# Designing a minibinder for a Cercospora SnoaL-like protein

A lysine on a strand marks this site, flanked by an aspartate and a proline-containing helical turn. The target is a SnoaL-like domain-containing protein from Cercospora, and the binder is a helical miniprotein of 92 residues. All structures and binding outcomes here come from computation, not measurement.

Target sequence: MSDQESSERLANMKKTLQALVHAYNEWNYEATKATQAEDFTFETRPLSMGREPLNGEQFKDLFINFLAPSFKDFKIEAESIIHDPESLQSVLHGFFNILTPKDHPVRLEVVMLFKFNETGEKFVKVQEFFDSKVYLESTKAMQAAAKGEE

Starting binder: GMEEIIAELKKLAKEVEALLKKADALVKNGDKENARKVLEQISKKSNRQFDLHFELAEAVQGNPAGMKKREELIMEFMKLLRVWNRLRRQAQ

Co-folded model of the target and the binder:
């Protein structure tokens, strides 16, 4: 792969990842969908969480029917980002800063792994590795608050 | 039931939309203190919308038309929350 071709992929990968971060920070499904290739898949990690890979329509269902009615605000705080244009992959390490409906803050450490299409303009795969202790404790707390009627 | 929850969600959405327009005007005029007060009113109404969407999820189980209606209402709710969060950050 030429230096020019690699440089163009890198520029595209950075732009695409910035668009996704912006879309998540706007909590905007349509903007999120715009970054996805036709063959897009989404994976929740670690594997011990028992979640099956989702295609784009299944991801829409997750986002709209489960995540949207659970999160009042959502913000990605990036600690570090690594891009590898040779393999069409990027890694973001950081935090999801979430506000729940009862104004309860959740700070969830995450590693997001990205695989791009050939041009770097769309995601083919996104994997989100969560701090499962925080995730499970936060889910349990949100469920208890809903049942406890405050 | 389901029809009452949908009606209340639609009413709240209209109320939140009107308050968002008021907050937007206050932010554009630089009146951050009054914008923050309006944004807090929206926050309380939105908390009720979250409660109703959880109730609606149970009410529409086994009803494909109801599930589709809930999805539409959630998508509209997400649009309002997106504006609320943008204005909240601008009013900080």
């Amino acid at each position: 792969m030429s230096d020019q071709e690699s440089s163009e992929r890198l520029a595209n990968m950075k732009k695409t990842l910035q668009a996704l971060v912006h879309a998540y920070n706007e909590w905007n499904y349509e903007a999120t969908k715009a970054t996805q290739a036709e063959d897009f898949t989404f994976e929740t990690r670690p594997l011990s969480m028992g979640r099956e890979p989702l295609n784009g329509e299944q991801f829409k269902d997750l986002f709209i029917n489960f995540l949207a009615p659970s999160f009042k605000d959502f913000k990605i705080e990036a600690e570090s980002i690594i891009h590898d244009p040779e393999s069409l992959q990027s890694v973001l390490h950081g935090f999801f800063n979430i506000l729940t409906p009862k104004d309860h803050p959740v700070r969830l450490e995450v590693v997001m792994l990205f695989k791009f299409n050939e041009t770097g303009e769309k995601f083919v795969k996104v994997q989100e590795f969560f701090d499962s202790k925080v995730y499970l404790e936060s889910t349990k707390a949100m469920q208890a608050a809903a049942k406890g009627e405050e | 039931g389901m029809e009452e929850i949908i009606a209340e969600l639609k009413k709240l959405a209209k109320e939140v939309e009107a308050l968002l327009k008021k907050a937007d005007a206050l932010v554009k005029n630089g009146d951050k203190e009054n914008a923050r007060k309006v944004l807090e009113q929206i926050s309380k109404k939105s908390n009720r919308q979250f409660d109703l969407h959880f109730e609606l999820a149970e009410a529409v189980q086994g009803n494909p038309a109801g599930m589709k209606k809930r999805e539409e209402l959630i998508m509209e709710f997400m649009k309002l929350l997106r504006v609320w969060n943008r204005l909240r950050r601008q009013a900080q």

The lysine is the target's Lys72, and the binder faces it with helices 2 and 3. Each round mutates the parent, the best design so far, and is compared with it.

## Round 1: What does R70H/E71F do in helix 3?

Result: The pair is predicted to destabilize the complex greatly. In the parent, Arg70 grazes the target's Asn65 and Pro69, while Glu71 rests against its Ile64. The variant cannot be placed reliably, so contacts offer no explanation.

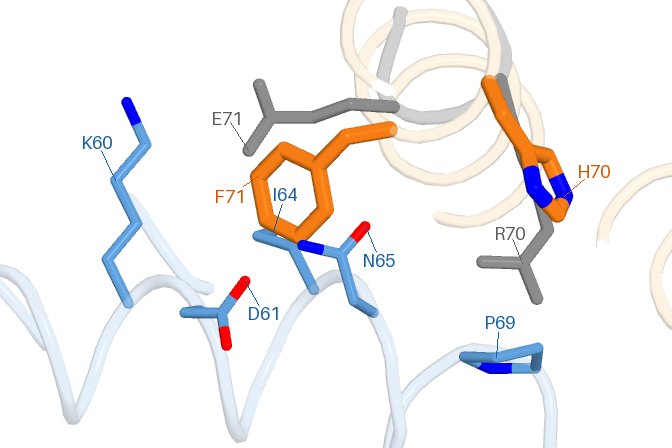
R70H/E71F overlaid on the parent's pose near target Ile64, Asn65 and Pro69, with old side chains gray, new ones orange and target residues blue. Here and below, any dashes link polar atoms that lie close in one sampled model; the description keeps to bonds found in a majority of the models.

## Round 2: How does S43V/R89Q fare?

Result: Strong destabilization is predicted. The parent's Ser43 (helix 2) hydrogen-bonds to target Lys72, and its Arg89 (helix 3) forms a salt bridge with target Asp73 near the like-charged Lys75. Valine lacks the hydroxyl and glutamine the charge, but the variant's pose is too uncertain to show which matters.

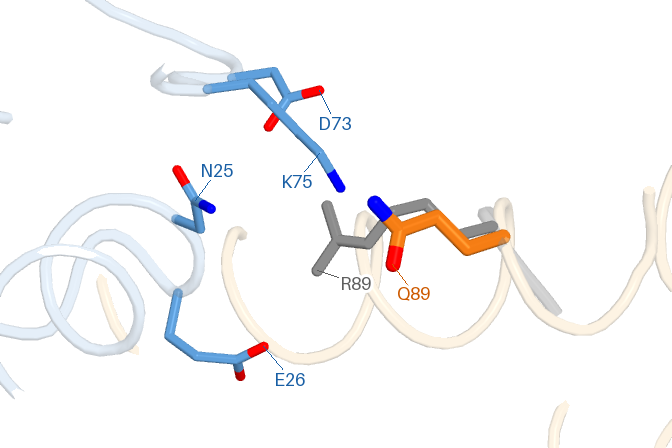
R89Q overlaid on the parent's pose near target Asp73 and Lys75.

## Round 3: What follows from M78Q/N85K in helix 3?

Result: These mutations are predicted to stabilize the complex, and both enter the parent. Gln78 gives up methionine's contacts with target Phe63 and Ile64, stays against Trp27 and Ala68, and hydrogen-bonds to the Ala68 backbone. Lys85 trades asparagine's hydrogen bonds to target Lys72 and Asp73 for an Asp73 salt bridge and a bond to the Asn25 backbone.

The binder's Arg89 loses its own Asp73 bridge, while its Arg82 gains bonds to the backbone of target Glu26 and Trp27. This reworked polar network may explain the gain, though neither mutation can be credited alone.

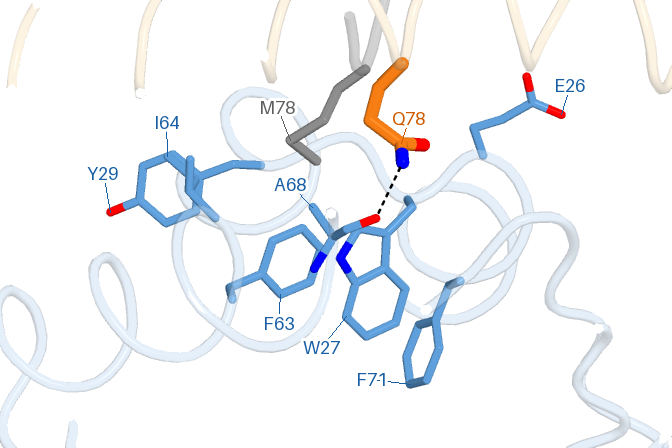
M78Q among target Trp27, Phe63, Ile64 and Ala68.

## Round 4: What about A57Y in helix 2?

Result: Tyrosine is predicted to stabilize the complex and is carried forward. Ala57 has no lasting contact with the target, whereas the larger ring reaches its Phe66. Aromatic rings pair readily, although this contact need not be the cause of the gain.

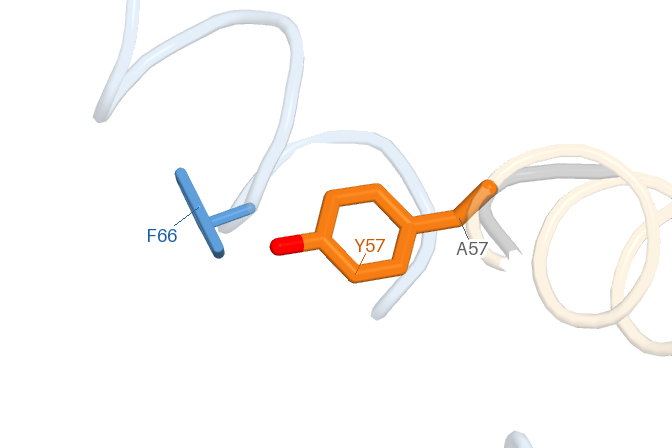
A57Y beside target Phe66.

## Round 5: How does the complex respond to F54E/E71D?

Result: It is predicted to be much less stable. In helix 2, Glu54 loses phenylalanine's contact with target Ala146. In helix 3, the shorter Asp71 still meets target Ile64 but lacks the salt bridge that the parent's Glu71 now makes with Lys60. Either loss could contribute, despite a new hydrogen bond from binder Arg70 to target Asn65.

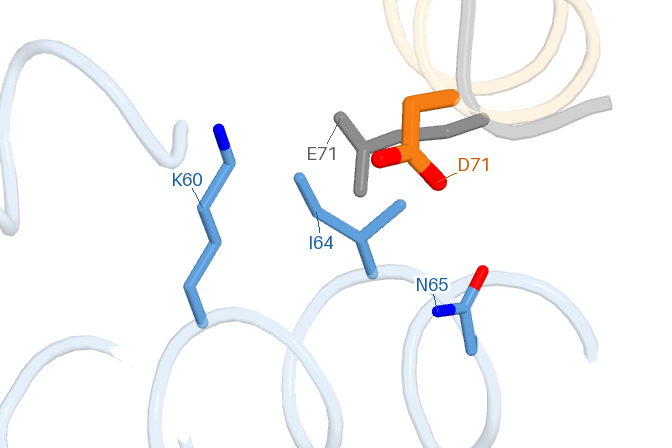
E71D near target Lys60, Ile64 and Asn65.

## Round 6: What is the effect of Y57D?

Result: Predicted stability is essentially unchanged, and the parent keeps Tyr57. Aspartate loses the contact with target Phe66 and finds no replacement, so that contact cannot by itself explain tyrosine's advantage over alanine.

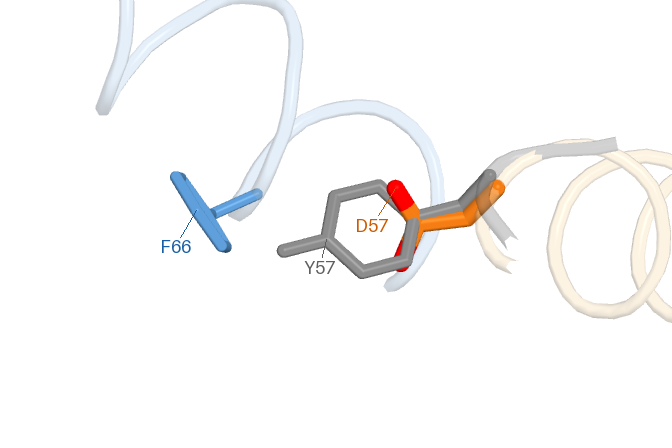
Y57D beside target Phe66.

## Round 7: What happens with Q78L?

Result: Leucine is predicted to destabilize the complex. The parent's Gln78 touches target Trp27 and Ala68 and hydrogen-bonds to the backbone of Ala68 and Phe71. Leucine retains only the nonpolar Ala68 contact, suggesting that this spot favors a side chain able to bond to backbone. Other contacts shift too, with the binder's Phe54 and Tyr57 leaving target Ala146 and Phe66.

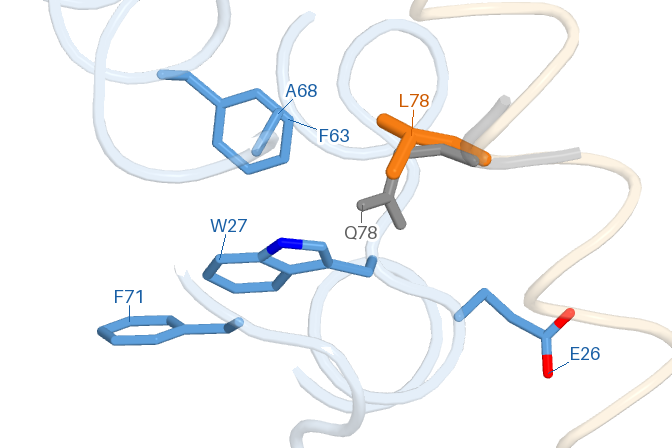
Q78L near target Trp27, Ala68 and Phe71.

## Round 8: Where does D51F/K85Y lead?

Result: The prediction is a heavily destabilized complex. The parent's Asp51 (helix 2) pairs with target Lys102, and its Lys85 with target Asp73. Neutral rings cannot form these salt bridges, a plausible cost, but the variant has no trustworthy pose to confirm it.

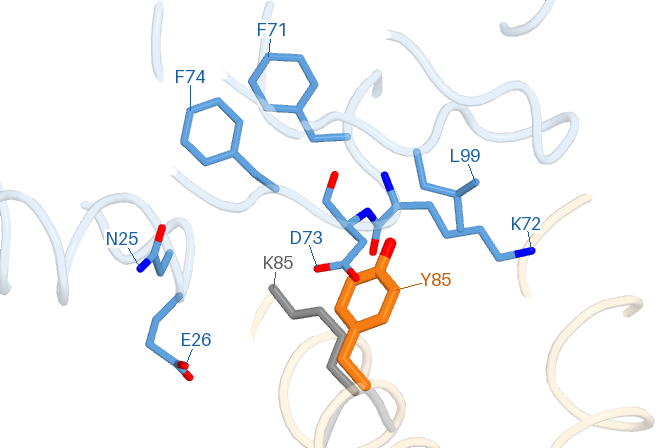
K85Y overlaid on the parent's pose near target Asn25, Lys72 and Asp73.

## Round 9: What does R82H/W84L do in helix 3?

Result: Together they are predicted to destabilize the complex severely. The parent's Arg82 bonds to the backbone of target Glu26 and Trp27, while its Trp84 lies against target Lys72. Both replacements are smaller and may fall short, though the variant's placement is unresolved.

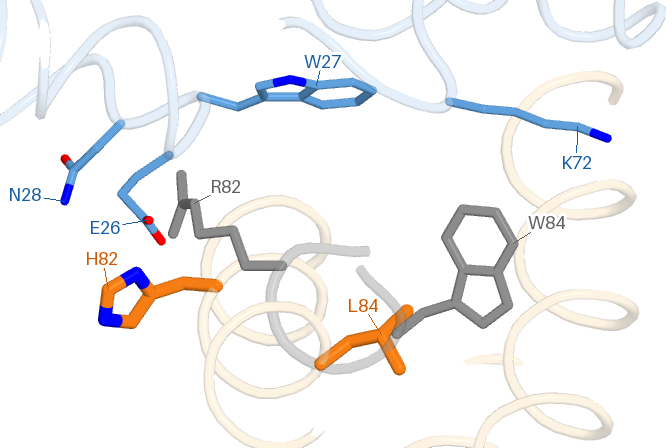
R82H/W84L with target Glu26, Trp27, Asn28 and Lys72.

## Round 10: How does F50Q/E71A compare?

Result: A large destabilization is predicted. The parent's Phe50, in helix 2, nestles among target Pro69, Phe71, Lys72 and Pro101. Glutamine keeps the prolines and bonds to the Pro69 backbone but loses the others. Binder Ala71 cannot bridge to target Lys60, and binder Asn47 lets go of Lys72. The cost cannot be divided between the mutations.

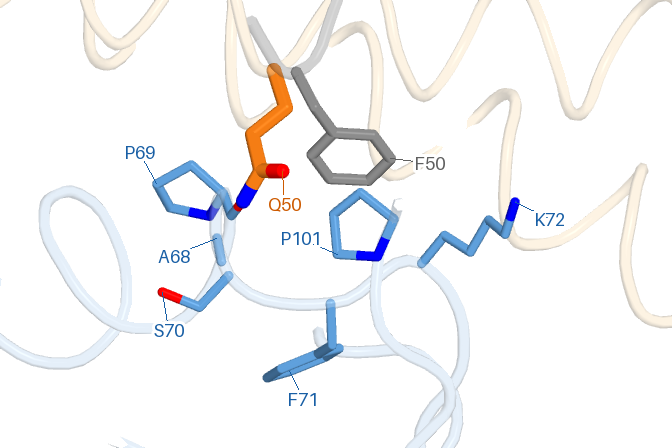
F50Q among target Pro69, Phe71, Lys72 and Pro101.

## Round 11: What comes of F54K?

Result: The mutation is predicted to leave stability about the same, and Phe54 stays. Lysine only brushes target Ala146, where phenylalanine sits snugly, so close packing there seems dispensable.

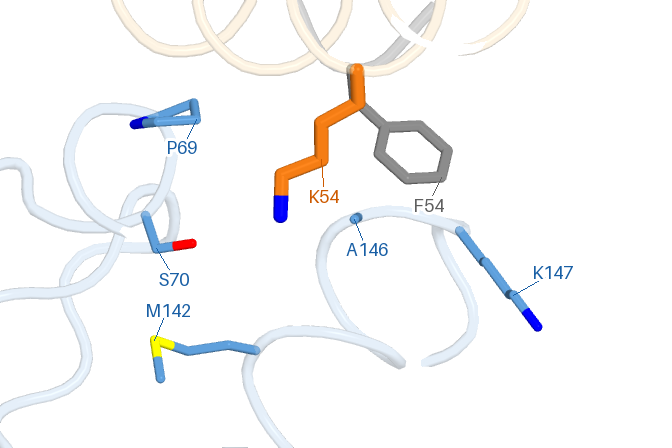
F54K near target Ala146 and Lys147.

## Round 12: What happens with S43W/K85Y?

Result: This pair is predicted to destabilize the complex sharply. The binder adopts a different pose. Its Trp43 meets target Asp73, Asn97 and Leu99 in place of serine's bond to Lys72, and its Tyr85 leaves Asp73 for target Asn97, Pro105 and Arg107. The bulky rings may not fit the original arrangement.

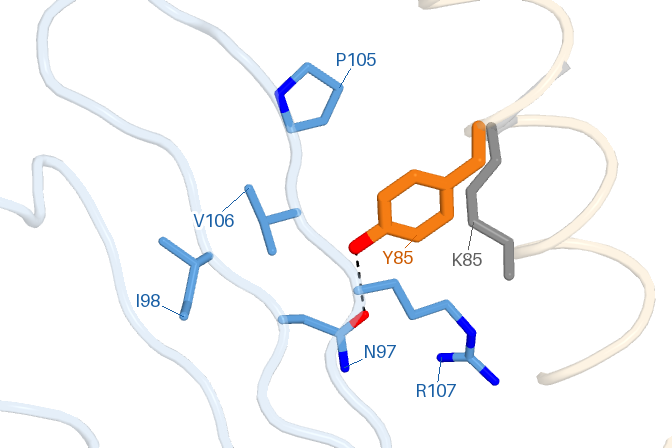
K85Y near target Asn97, Pro105 and Arg107, with the parent overlaid on the variant's pose.

## Round 13: And Y57L?

Result: Leucine here is predicted to be strongly destabilizing. It only skims target Phe66, while binder Phe54 gains contact with target Pro69. Since aspartate loses Phe66 without penalty, the contacts do not explain this result.

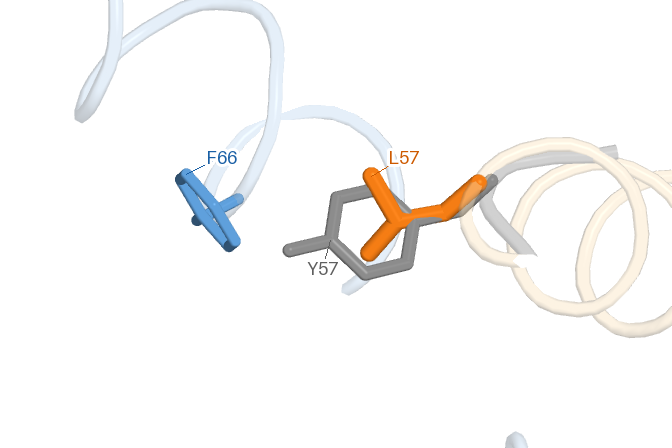
Y57L beside target Phe66.

## Round 14: What does F50L/F54M do in helix 2?

Result: The complex is predicted to lose much of its stability. Binder Leu50 keeps target Pro69, Lys72 and Pro101 but misses Phe71, and binder Met54 leaves target Ala146. Because position 54 tolerates lysine, losing the ring at 50 is the likelier cause, though it is not tested alone.

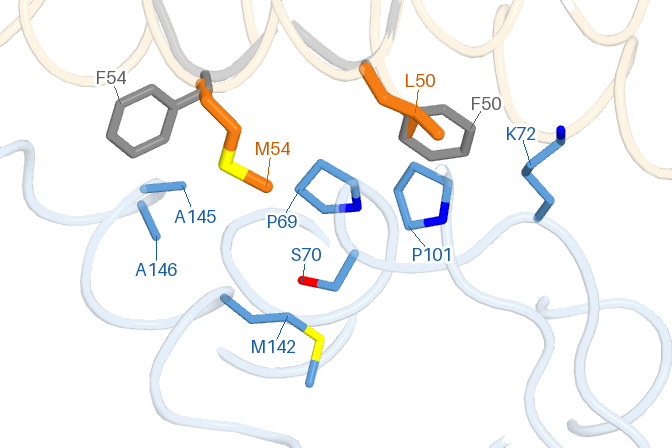
F50L/F54M near target Pro69, Lys72, Pro101 and Ala146.

## Round 15: How does E71T/R82N fare in helix 3?

Result: These mutations are predicted to destabilize the complex. Binder Thr71 exchanges the salt bridge to target Lys60 and the Ile64 contact for a hydrogen bond to Asn65. Binder Asn82 bonds to the target's Glu26 backbone but loses Trp27 and Asn28. Shorter reach may be the problem at either position.

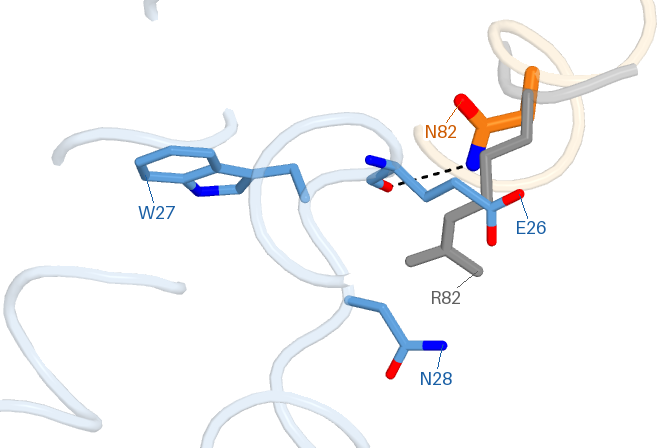
R82N near target Glu26, Trp27 and Asn28.

## Round 16: What is the effect of S43D/H53F in helix 2?

Result: The pair is predicted to stabilize the complex, and both mutations are kept. Binder Asp43 turns serine's hydrogen bond with target Lys72 into a salt bridge, despite the like-charged Asp103 nearby. Binder Phe53, like the histidine before it, only grazes target Pro69. Elsewhere, the binder's Glu71 settles against target Asn65 and its Gln78 leaves Trp27. The salt bridge is a plausible source of the gain, but is not isolated.

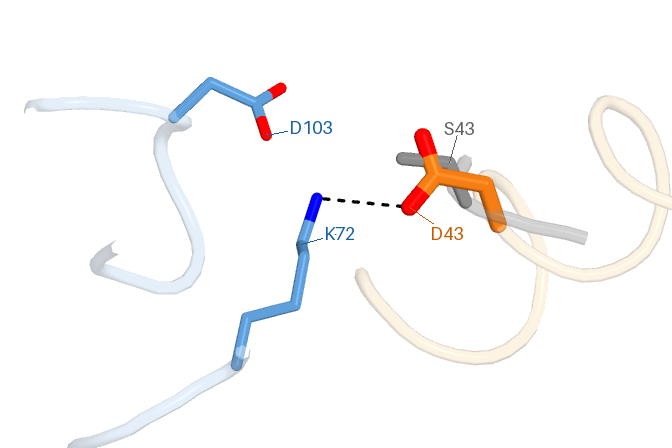
S43D with target Lys72 and Asp103.

## Which design is best overall?

The design carrying S43D/H53F/A57Y/M78Q/N85K is predicted to form a far more stable complex than the starting binder, with a confidently modelled interface.

Final binder: GMEEIIAELKKLAKEVEALLKKADALVKNGDKENARKVLEQIDKKSNRQFDLFFELYEAVQGNPAGMKKREELIMEFQKLLRVWKRLRRQAQ

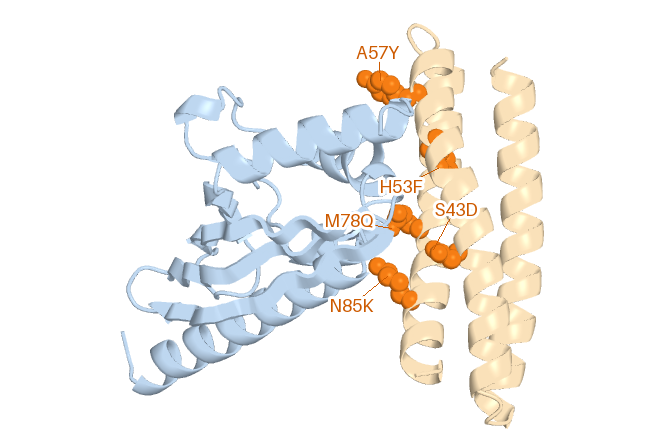
The final complex, target pale blue and binder pale orange, with side chains that differ from the start as orange spheres.

## What does this target want from a binder?

The predictions favor surrounding target Lys72, with the binder's Asp43 and Asn47 meeting its charged tip and Phe50, Leu81 and Trp84 providing nonpolar contact. An aromatic ring at binder position 50 also reaches target Pro69, Phe71 and Pro101, while binder Ile74 and Met75 cover target Ile64.

Around this core, the models favor complementary charges: binder Asp51 for target Lys102, Glu71 for Lys60, and Lys85 for Asp73. Exposed target backbone suits long hydrogen-bond donors, with binder Gln78 at Ala68 and Arg82 at Glu26 and Trp27. Binder position 54 accepts phenylalanine or lysine, and 57 tyrosine or aspartate.

Single mutations argue against leucine at binder positions 57 and 78. Paired mutations, whose individual effects remain uncertain, argue against removing the ring at 50, shortening 71 or 82, and placing tyrosine at 85.